# Mutating a nanobody against an MGMT family protein

The target is an MGMT family protein from Armatimonadota, a relative of the alkyltransferases that repair damaged DNA. The site is a largely helical surface with adjoining loops, where charged and nonpolar side chains lie close together.

Target sequence: MTTNYDGKGLASELYERVAEIPEGYATSYSALGRSLSRPVSGLLVGKWMHRCPSDHPWWRVLAADGSLVVGRKDPMAGHEQRERLEAEGFAFTADGCLIFGERFWEP

Starting nanobody (VHH): QVQLQESGGGLVQTGGSLRLSCKASGRTSDIRIYAWSRQAPGKQREFVASIFRTSDSTYYSGSVKGRFTVSRDNAKETVYLQMNDLKPEDSAVYYCAARVDSPGDPFDDANYYWGRGTQVTVSS

Here is the predicted structure of the unmutated complex.
Amino acid sequence: MTTNYDGKGLASELYERVAEIPEGYATSYSALGRSLSRPVSGLLVGKWMHRCPSDHPWWRVLAADGSLVVGRKDPMAGHEQRERLEAEGFAFTADGCLIFGERFWEP
Amino acid sequence: QVQLQESGGGLVQTGGSLRLSCKASGRTSDIRIYAWSRQAPGKQREFVASIFRTSDSTYYSGSVKGRFTVSRDNAKETVYLQMNDLKPEDSAVYYCAARVDSPGDPFDDANYYWGRGTQVTVSS
Repeated sequence: MTTNYDGKGLASELYERVAEIPEGYATSYSALGRSLSRPVSGLLVGKWMHRCPSDHPWWRVLAADGSLVVGRKDPMAGHEQRERLEAEGFAFTADGCLIFGERFWEP
Repeated sequence: QVQLQESGGGLVQTGGSLRLSCKASGRTSDIRIYAWSRQAPGKQREFVASIFRTSDSTYYSGSVKGRFTVSRDNAKETVYLQMNDLKPEDSAVYYCAARVDSPGDPFDDANYYWGRGTQVTVSS
């Protein structure tokens, strides 16, 4: 078996944690970073999310203030992130920030 | 694996209209989202509009909202940009873009495809 908890890097651990985010919930880069076996910064999590597997719910990870920071460099990805979050019942402020409400997932 | 070709650019007077087309070919069923961007001389490329291949969800930059409409016809593998009430500031090369789904990294540059662009010139 090529997949297990031993022998995987922190990025692989991150992607497994992302896969656990339930539908209708979202979390922050910094919250995910604090949850790893060796905590890392939200900034580093953001870099690793760039290689998150496409079948994982990458769109449920964003800045703690609700901003869709991936859209700043990649508007198409930002549009997709917003569409997927809206389909899961999230609302956004007029400034384009997600309103977490009671749907913030604590990893 | 995807090719995009724009058409429909040209010269138009202020207040006029143009409709751009972008024909996609190759593995077009993998396309997740289409977009239009534009670049004026001496300026950075800027996002204009986007539309999903499988839904009618659209998104527009503030500078074109209310004047431009993006649409698609999947049977023709074509995405359109209807540009109304054109202004000299809209003059640019317009590029069609697409992002495909693939296994692995969704943000890999290899998943993004761009056309060669079509010139739109709006005169006073």

All structures and binding effects here are computed, not measured. Numbering runs sequentially along each chain and follows no antibody scheme.

In the starting model, the nanobody's first two binding loops, CDR1 and CDR2, face the target helix carrying Met76, His79, Glu80 and Glu83. CDR3 meets that helix too and reaches across to the target's His50, Arg51 and Ser54. Each variant is made from the running best, which is initially the starting design.

## Arginine 32 to aspartate

With aspartate at 32, predicted binding comes out weaker than for the running best. Arg32 in CDR1 forms a salt bridge with target Glu80, although it also sits near the like charge of target Arg84. The variant has no reliable pose. Reversing the charge probably turns attraction to Glu80 into repulsion, outweighing any relief near Arg84.

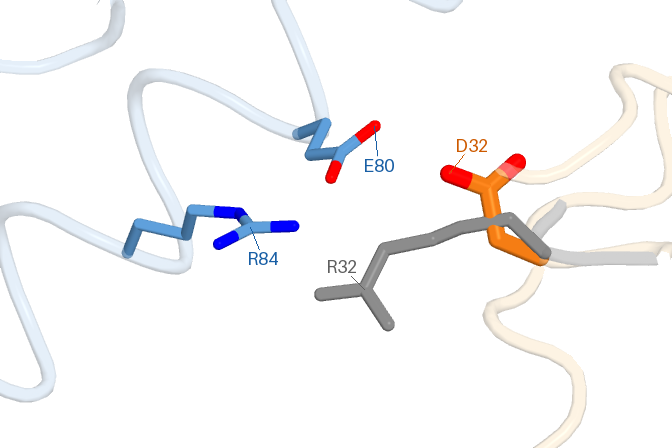
Arginine 32 (gray) to aspartate (orange), overlaid on the earlier pose, with target Glu80 and Arg84 in blue. In every panel, a dashed line is a polar contact in that particular model; the text goes by what most predictions agree on, which may be fewer bonds.

## Alanine 98 to arginine

This variant's computed affinity is lower than the running best's. Ala98 in CDR3 makes no steady contact with the target, and the arginine version cannot be placed with confidence. Contacts do not explain the loss, though a long, charged side chain might disturb the base of the loop.

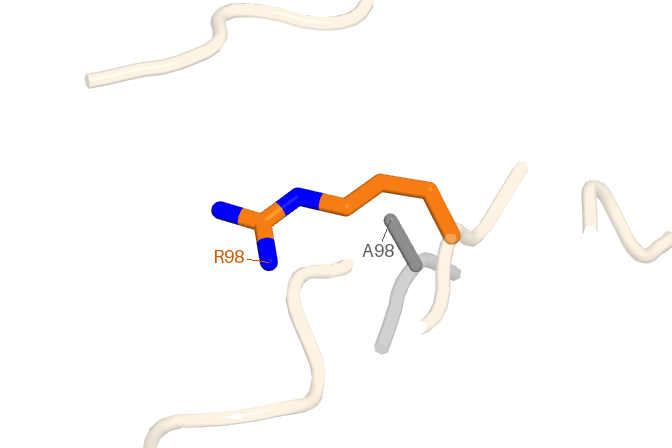
Alanine 98 to arginine, with no target residue close enough to draw.

## Isoleucine 33 to histidine

Once histidine occupies position 33, the binder's hold is predicted to loosen. Ile33 in CDR1 rests against target Met76 and His79, whereas the variant finds no convincing pose. A flat, polar ring seems a poor substitute for a branched hydrocarbon here.

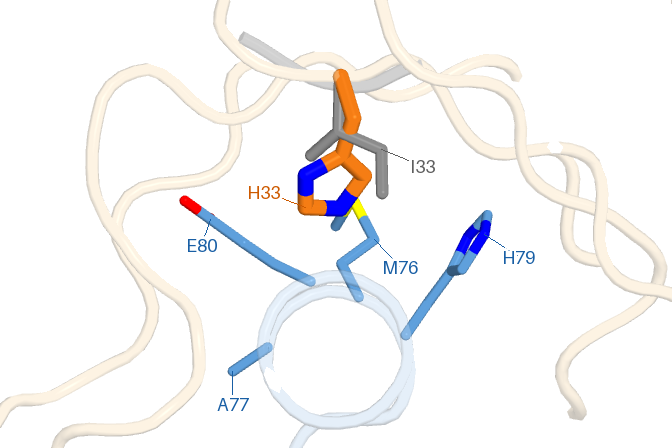
Isoleucine 33 to histidine, overlaid on the earlier pose beside target Met76, His79 and Glu80.

## Proline 103 to isoleucine

Compared with the running best, the binder carrying Ile103 shows a loss of predicted affinity. Pro103 in CDR3 only grazes target Ser54, yet the mutation leaves the pose uncertain. With so little direct contact to lose, the cause may be how a branched, oily side chain affects the loop.

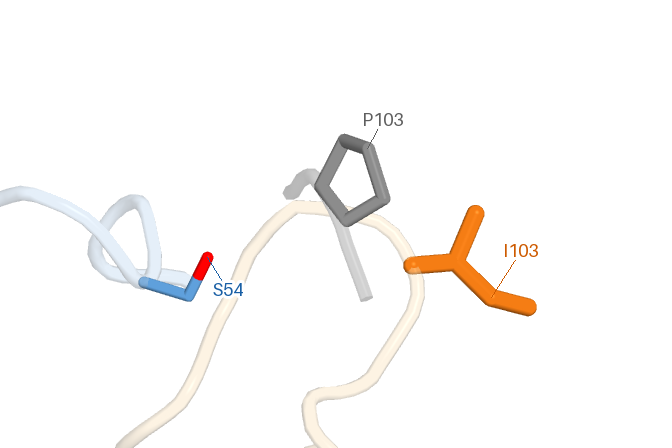
Proline 103 to isoleucine, overlaid on the earlier pose near target Ser54.

## Phenylalanine 52 to leucine

The predicted effect of leucine at 52 is much stronger binding, and this variant becomes the running best. Phe52 in CDR2 lies against target His79, Glu80 and Glu83, while leucine keeps only the Glu83 contact. The binder's Arg99 also comes near the like charge of target Arg84.

Neither change looks helpful on its face. One possibility is that the smaller side chain lets the nanobody sit more comfortably against the helix.

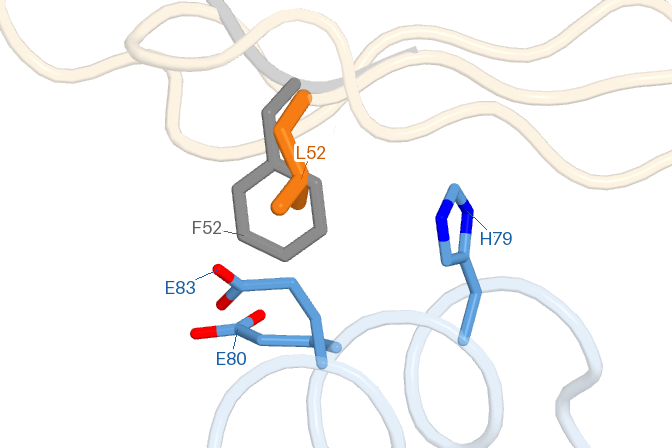
Phenylalanine 52 to leucine, with target His79, Glu80 and Glu83.

## Phenylalanine 107 to tyrosine

I'd call tyrosine at 107 a loser for predicted binding. Phe107 in CDR3 nestles among target His50, Trp58, Val70 and Ala77. Tyrosine gives these up and merely brushes target Lys73, while the binder's Pro106 loses its packing against target Ser54. The added hydroxyl probably suits this largely nonpolar patch poorly, since burying a polar group is costly without a hydrogen-bond partner.

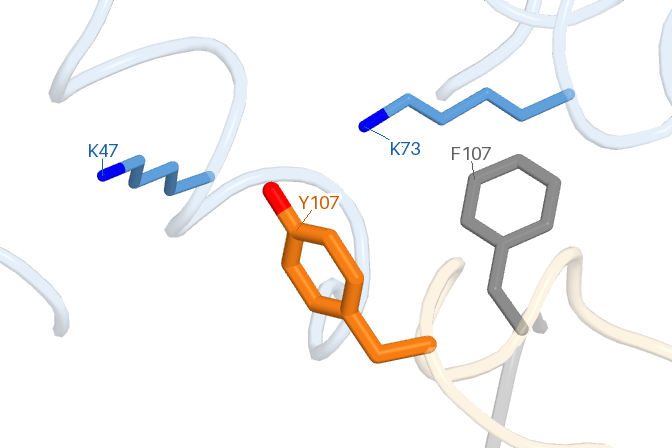
Phenylalanine 107 to tyrosine, with the earlier binder overlaid on the new pose near target Lys47 and Lys73.

## Isoleucine 33 to phenylalanine

With phenylalanine at 33, modelled binding comes out far weaker than for the running best. Isoleucine's fit against target Met76 and His79 gives way to an uncertain pose. Phenylalanine is nonpolar, so the problem it shares with histidine is more likely ring size or shape than polarity.

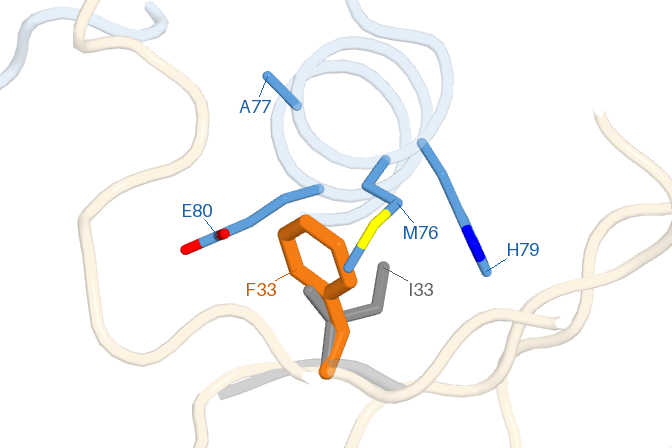
Isoleucine 33 to phenylalanine, overlaid on the earlier pose beside target Met76, His79 and Glu80.

## Serine 50 to tyrosine

The Tyr50 variant's predicted affinity is far lower than the running best's. Ser50 in CDR2 hydrogen-bonds to target His79, and no dependable pose emerges after the swap. Tyrosine also has a hydroxyl, but carries it at the end of a large ring that probably cannot fit so close to the helix.

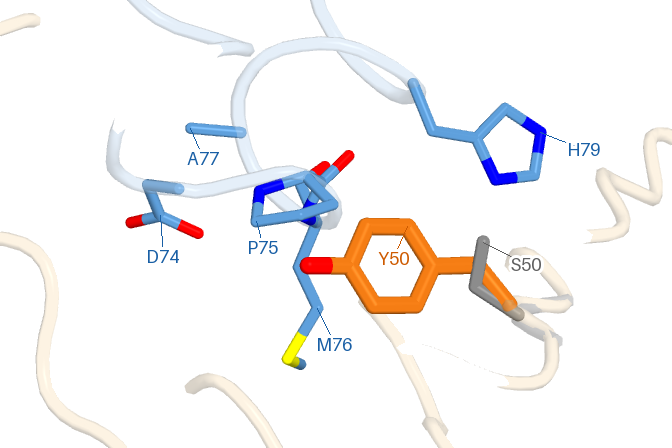
Serine 50 to tyrosine, overlaid on the earlier pose near target Pro75, Met76 and His79.

## Threonine 58 to isoleucine

With isoleucine in place at 58, the binder's grip is expected to stay about the same, so threonine remains. Either residue at this CDR2 position only skims target His79. Elsewhere, binder Tyr59 gains packing and a hydrogen bond with target Arg82, binder Ala97 meets target Met76, and binder Arg99 is no longer close to target Arg84. These promising shifts bring no clear predicted benefit.

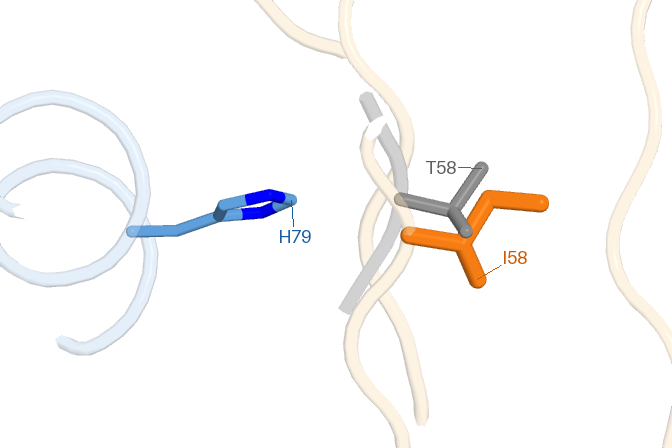
Threonine 58 to isoleucine, beside target His79.

## Serine 102 to glycine

Relative to the running best, the binder carrying Gly102 shows essentially no change in computed affinity, and serine stays. Both versions of this CDR3 residue hydrogen-bond to target Ser54 through their backbone, which plausibly makes the side chain dispensable.

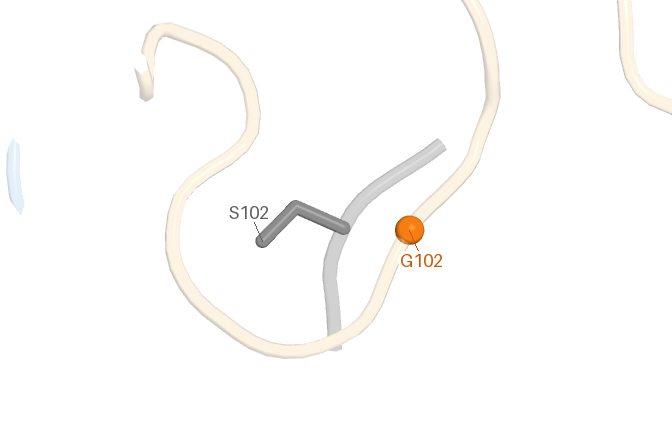
Serine 102 to glycine, with no target residue drawn.

## Aspartate 105 to tyrosine

The expected effect of tyrosine at 105 is stronger binding, and it joins Leu52 in the running best. Before the mutation, Asp105 in CDR3 makes only glancing contact with target His50, Arg51 and Cys52. Tyrosine packs against Arg51.

Aspartate might look like the natural partner for an arginine, but it forms no salt bridge here. A longer, neutral side chain appears to make better use of that surface.

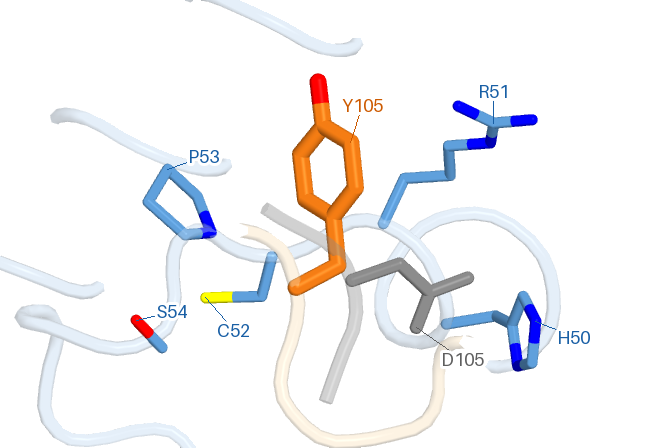
Aspartate 105 to tyrosine, along the target stretch from His50 to Ser54.

## Tyrosine 105 to glutamine

I'd call glutamine at 105 about neutral for predicted binding, so tyrosine is kept. Glutamine also leans on target Arg51, suggesting that an aromatic ring is not essential. Binder Ser57 gains a hydrogen bond to target Glu83, and binder Arg99 leaves the vicinity of target Arg84 and settles against target Met76 and Ala77.

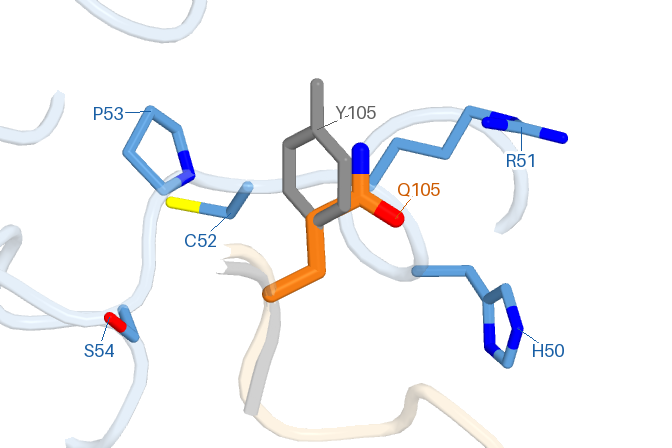
Tyrosine 105 to glutamine, along the target stretch from His50 to Ser54.

## Isoleucine 33 to tryptophan

With tryptophan at 33, computed binding comes out far weaker than for the running best. The variant cannot be placed reliably on the target. This fits the idea that the space isoleucine fills beside target Met76 and His79 is too tight for a ring.

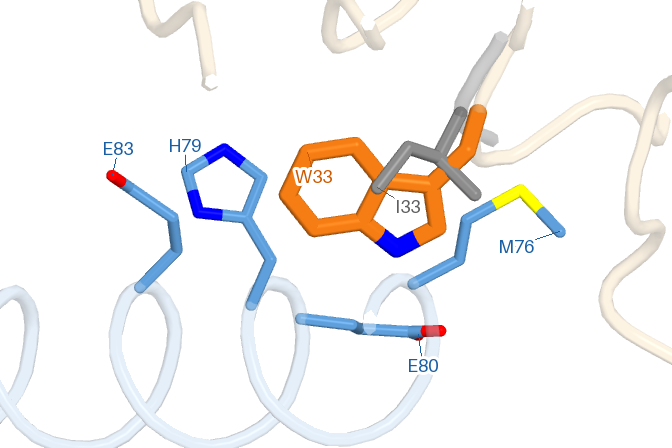
Isoleucine 33 to tryptophan, with target Met76, His79, Glu80 and Glu83.

## Isoleucine 33 to phenylalanine, alongside Tyr105

On the current running best, the Phe33 variant again has far lower predicted affinity. This time there is a pose to inspect. The ring keeps isoleucine's contacts with target Met76 and His79 and adds Glu80. Other contacts appear too, including binder Tyr105 against target His50.

However, binder Gly104 loses its backbone hydrogen bonds to target Ser54. Accommodating the ring may shift the nanobody enough to disturb CDR3, so extra contact at the mutated residue can be misleading.

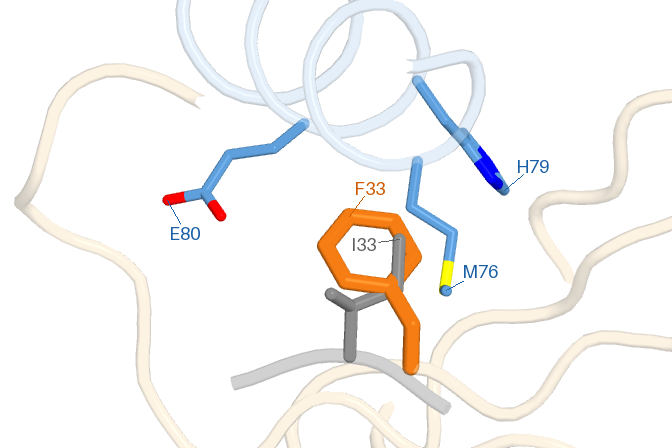
Isoleucine 33 to phenylalanine, with target Met76, His79 and Glu80.

## Alanine 35 to phenylalanine

Given phenylalanine at 35, the binder's hold is predicted to loosen sharply. Both the old and new CDR1 side chains touch target Met76, and the binder's framework residue Phe47 now reaches it too. Binder Tyr112, however, loses its packing against target Asp74 and Met76. The new ring seems to crowd a useful neighbor away from the methionine.

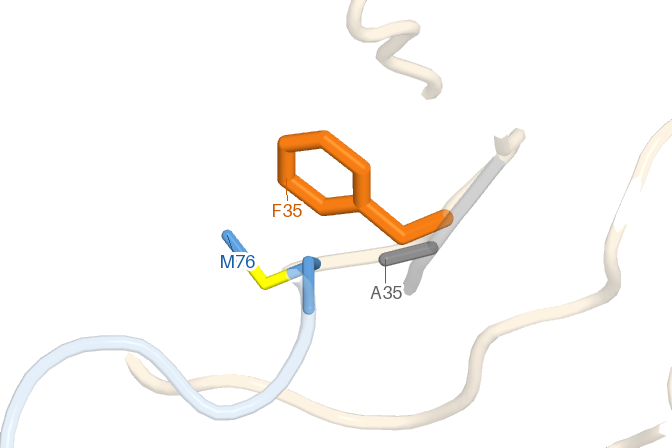
Alanine 35 to phenylalanine, beside target Met76.

## Proline 103 to aspartate

Compared with the running best, the binder carrying Asp103 shows a gain in predicted affinity, and the mutation is carried forward. Like proline, aspartate hardly touches target Ser54. The differences lie elsewhere: binder Ile33 now reaches target Glu80, and binder Arg99 rests against target Met76 and Ala77, clear of target Arg84.

Similar Arg99 changes accompany Gln105 without a predicted gain, so they are at best a partial explanation. Given the result with isoleucine at 103, this loop position may prefer a small, polar side chain.

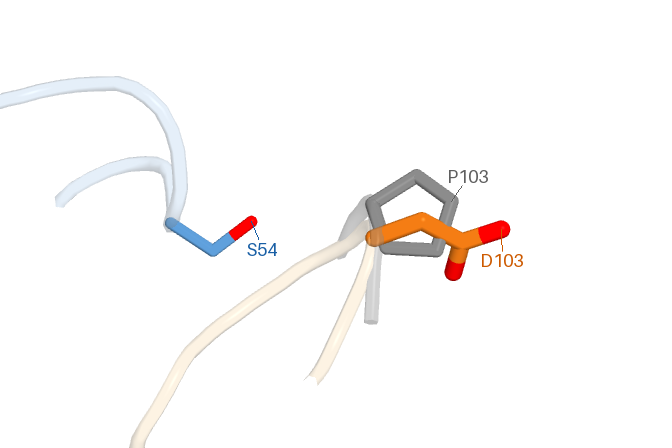
Proline 103 to aspartate, near target Ser54.

## Tyrosine 112 to lysine

The modelled effect of lysine at 112 is much weaker binding. Tyr112 in CDR3 hydrogen-bonds to target Asp74 and lies against both it and target Met76. Lysine makes a salt bridge with Asp74 and still touches Met76, but binder Ala97 loses contact with Met76, and binder Arg99 comes off target Met76 and Ala77. The ring probably supports local packing in a way that a flexible, charged chain cannot.

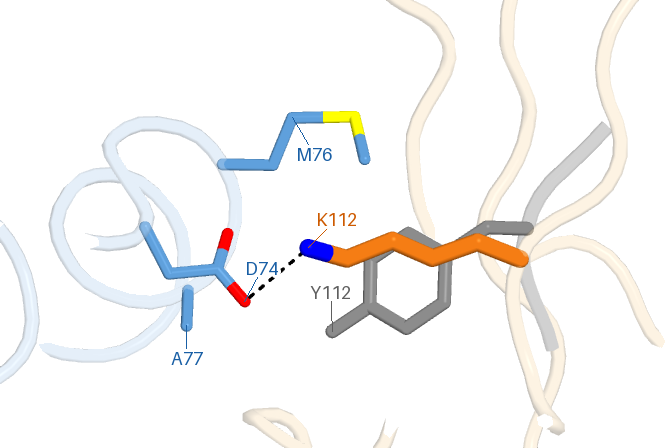
Tyrosine 112 to lysine, with target Asp74, Met76 and Ala77.

## The resulting nanobody

The best design overall combines phenylalanine 52 to leucine, proline 103 to aspartate and aspartate 105 to tyrosine. It is predicted to bind far better than the starting nanobody, and its interface is modelled with confidence. In that model, binder Tyr105 rests on target Arg51 and Pro53, while binder Asp108 forms a salt bridge with the same arginine.

Final sequence: QVQLQESGGGLVQTGGSLRLSCKASGRTSDIRIYAWSRQAPGKQREFVASILRTSDSTYYSGSVKGRFTVSRDNAKETVYLQMNDLKPEDSAVYYCAARVDSDGYPFDDANYYWGRGTQVTVSS

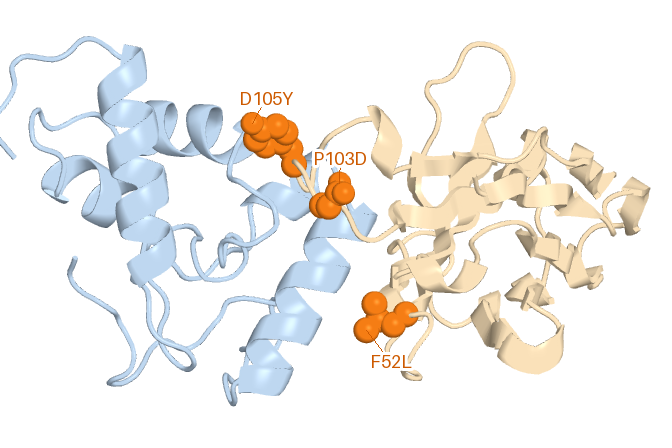
The final complex, with the target in pale blue, the nanobody in pale orange and the mutated side chains as orange spheres.

## What this target wants from a binder

Along the target helix bearing Met76 and His79, the predictions favor compact binder side chains: isoleucine at 33, alanine at 35, a hydrogen-bonding serine at 50 and leucine at 52. They also favor keeping Arg32, which joins binder Arg99 in pairing with target Glu80.

In CDR3, they favor phenylalanine at 107 against target His50, Trp58 and Ala77, and tyrosine at 112 against target Asp74 and Met76. The binder's backbone at 102 and 104 engages target Ser54. Position 105 does well with tyrosine or glutamine beside target Arg51, and 103 with aspartate, while 58 and 102 tolerate the swaps tried.

The models argue against rings at 33, 35 or 50, aspartate at 32, arginine at 98, isoleucine at 103, an added hydroxyl at 107 and lysine at 112. On this surface, a new contact is worth weighing against whatever the rest of the binder gives up for it.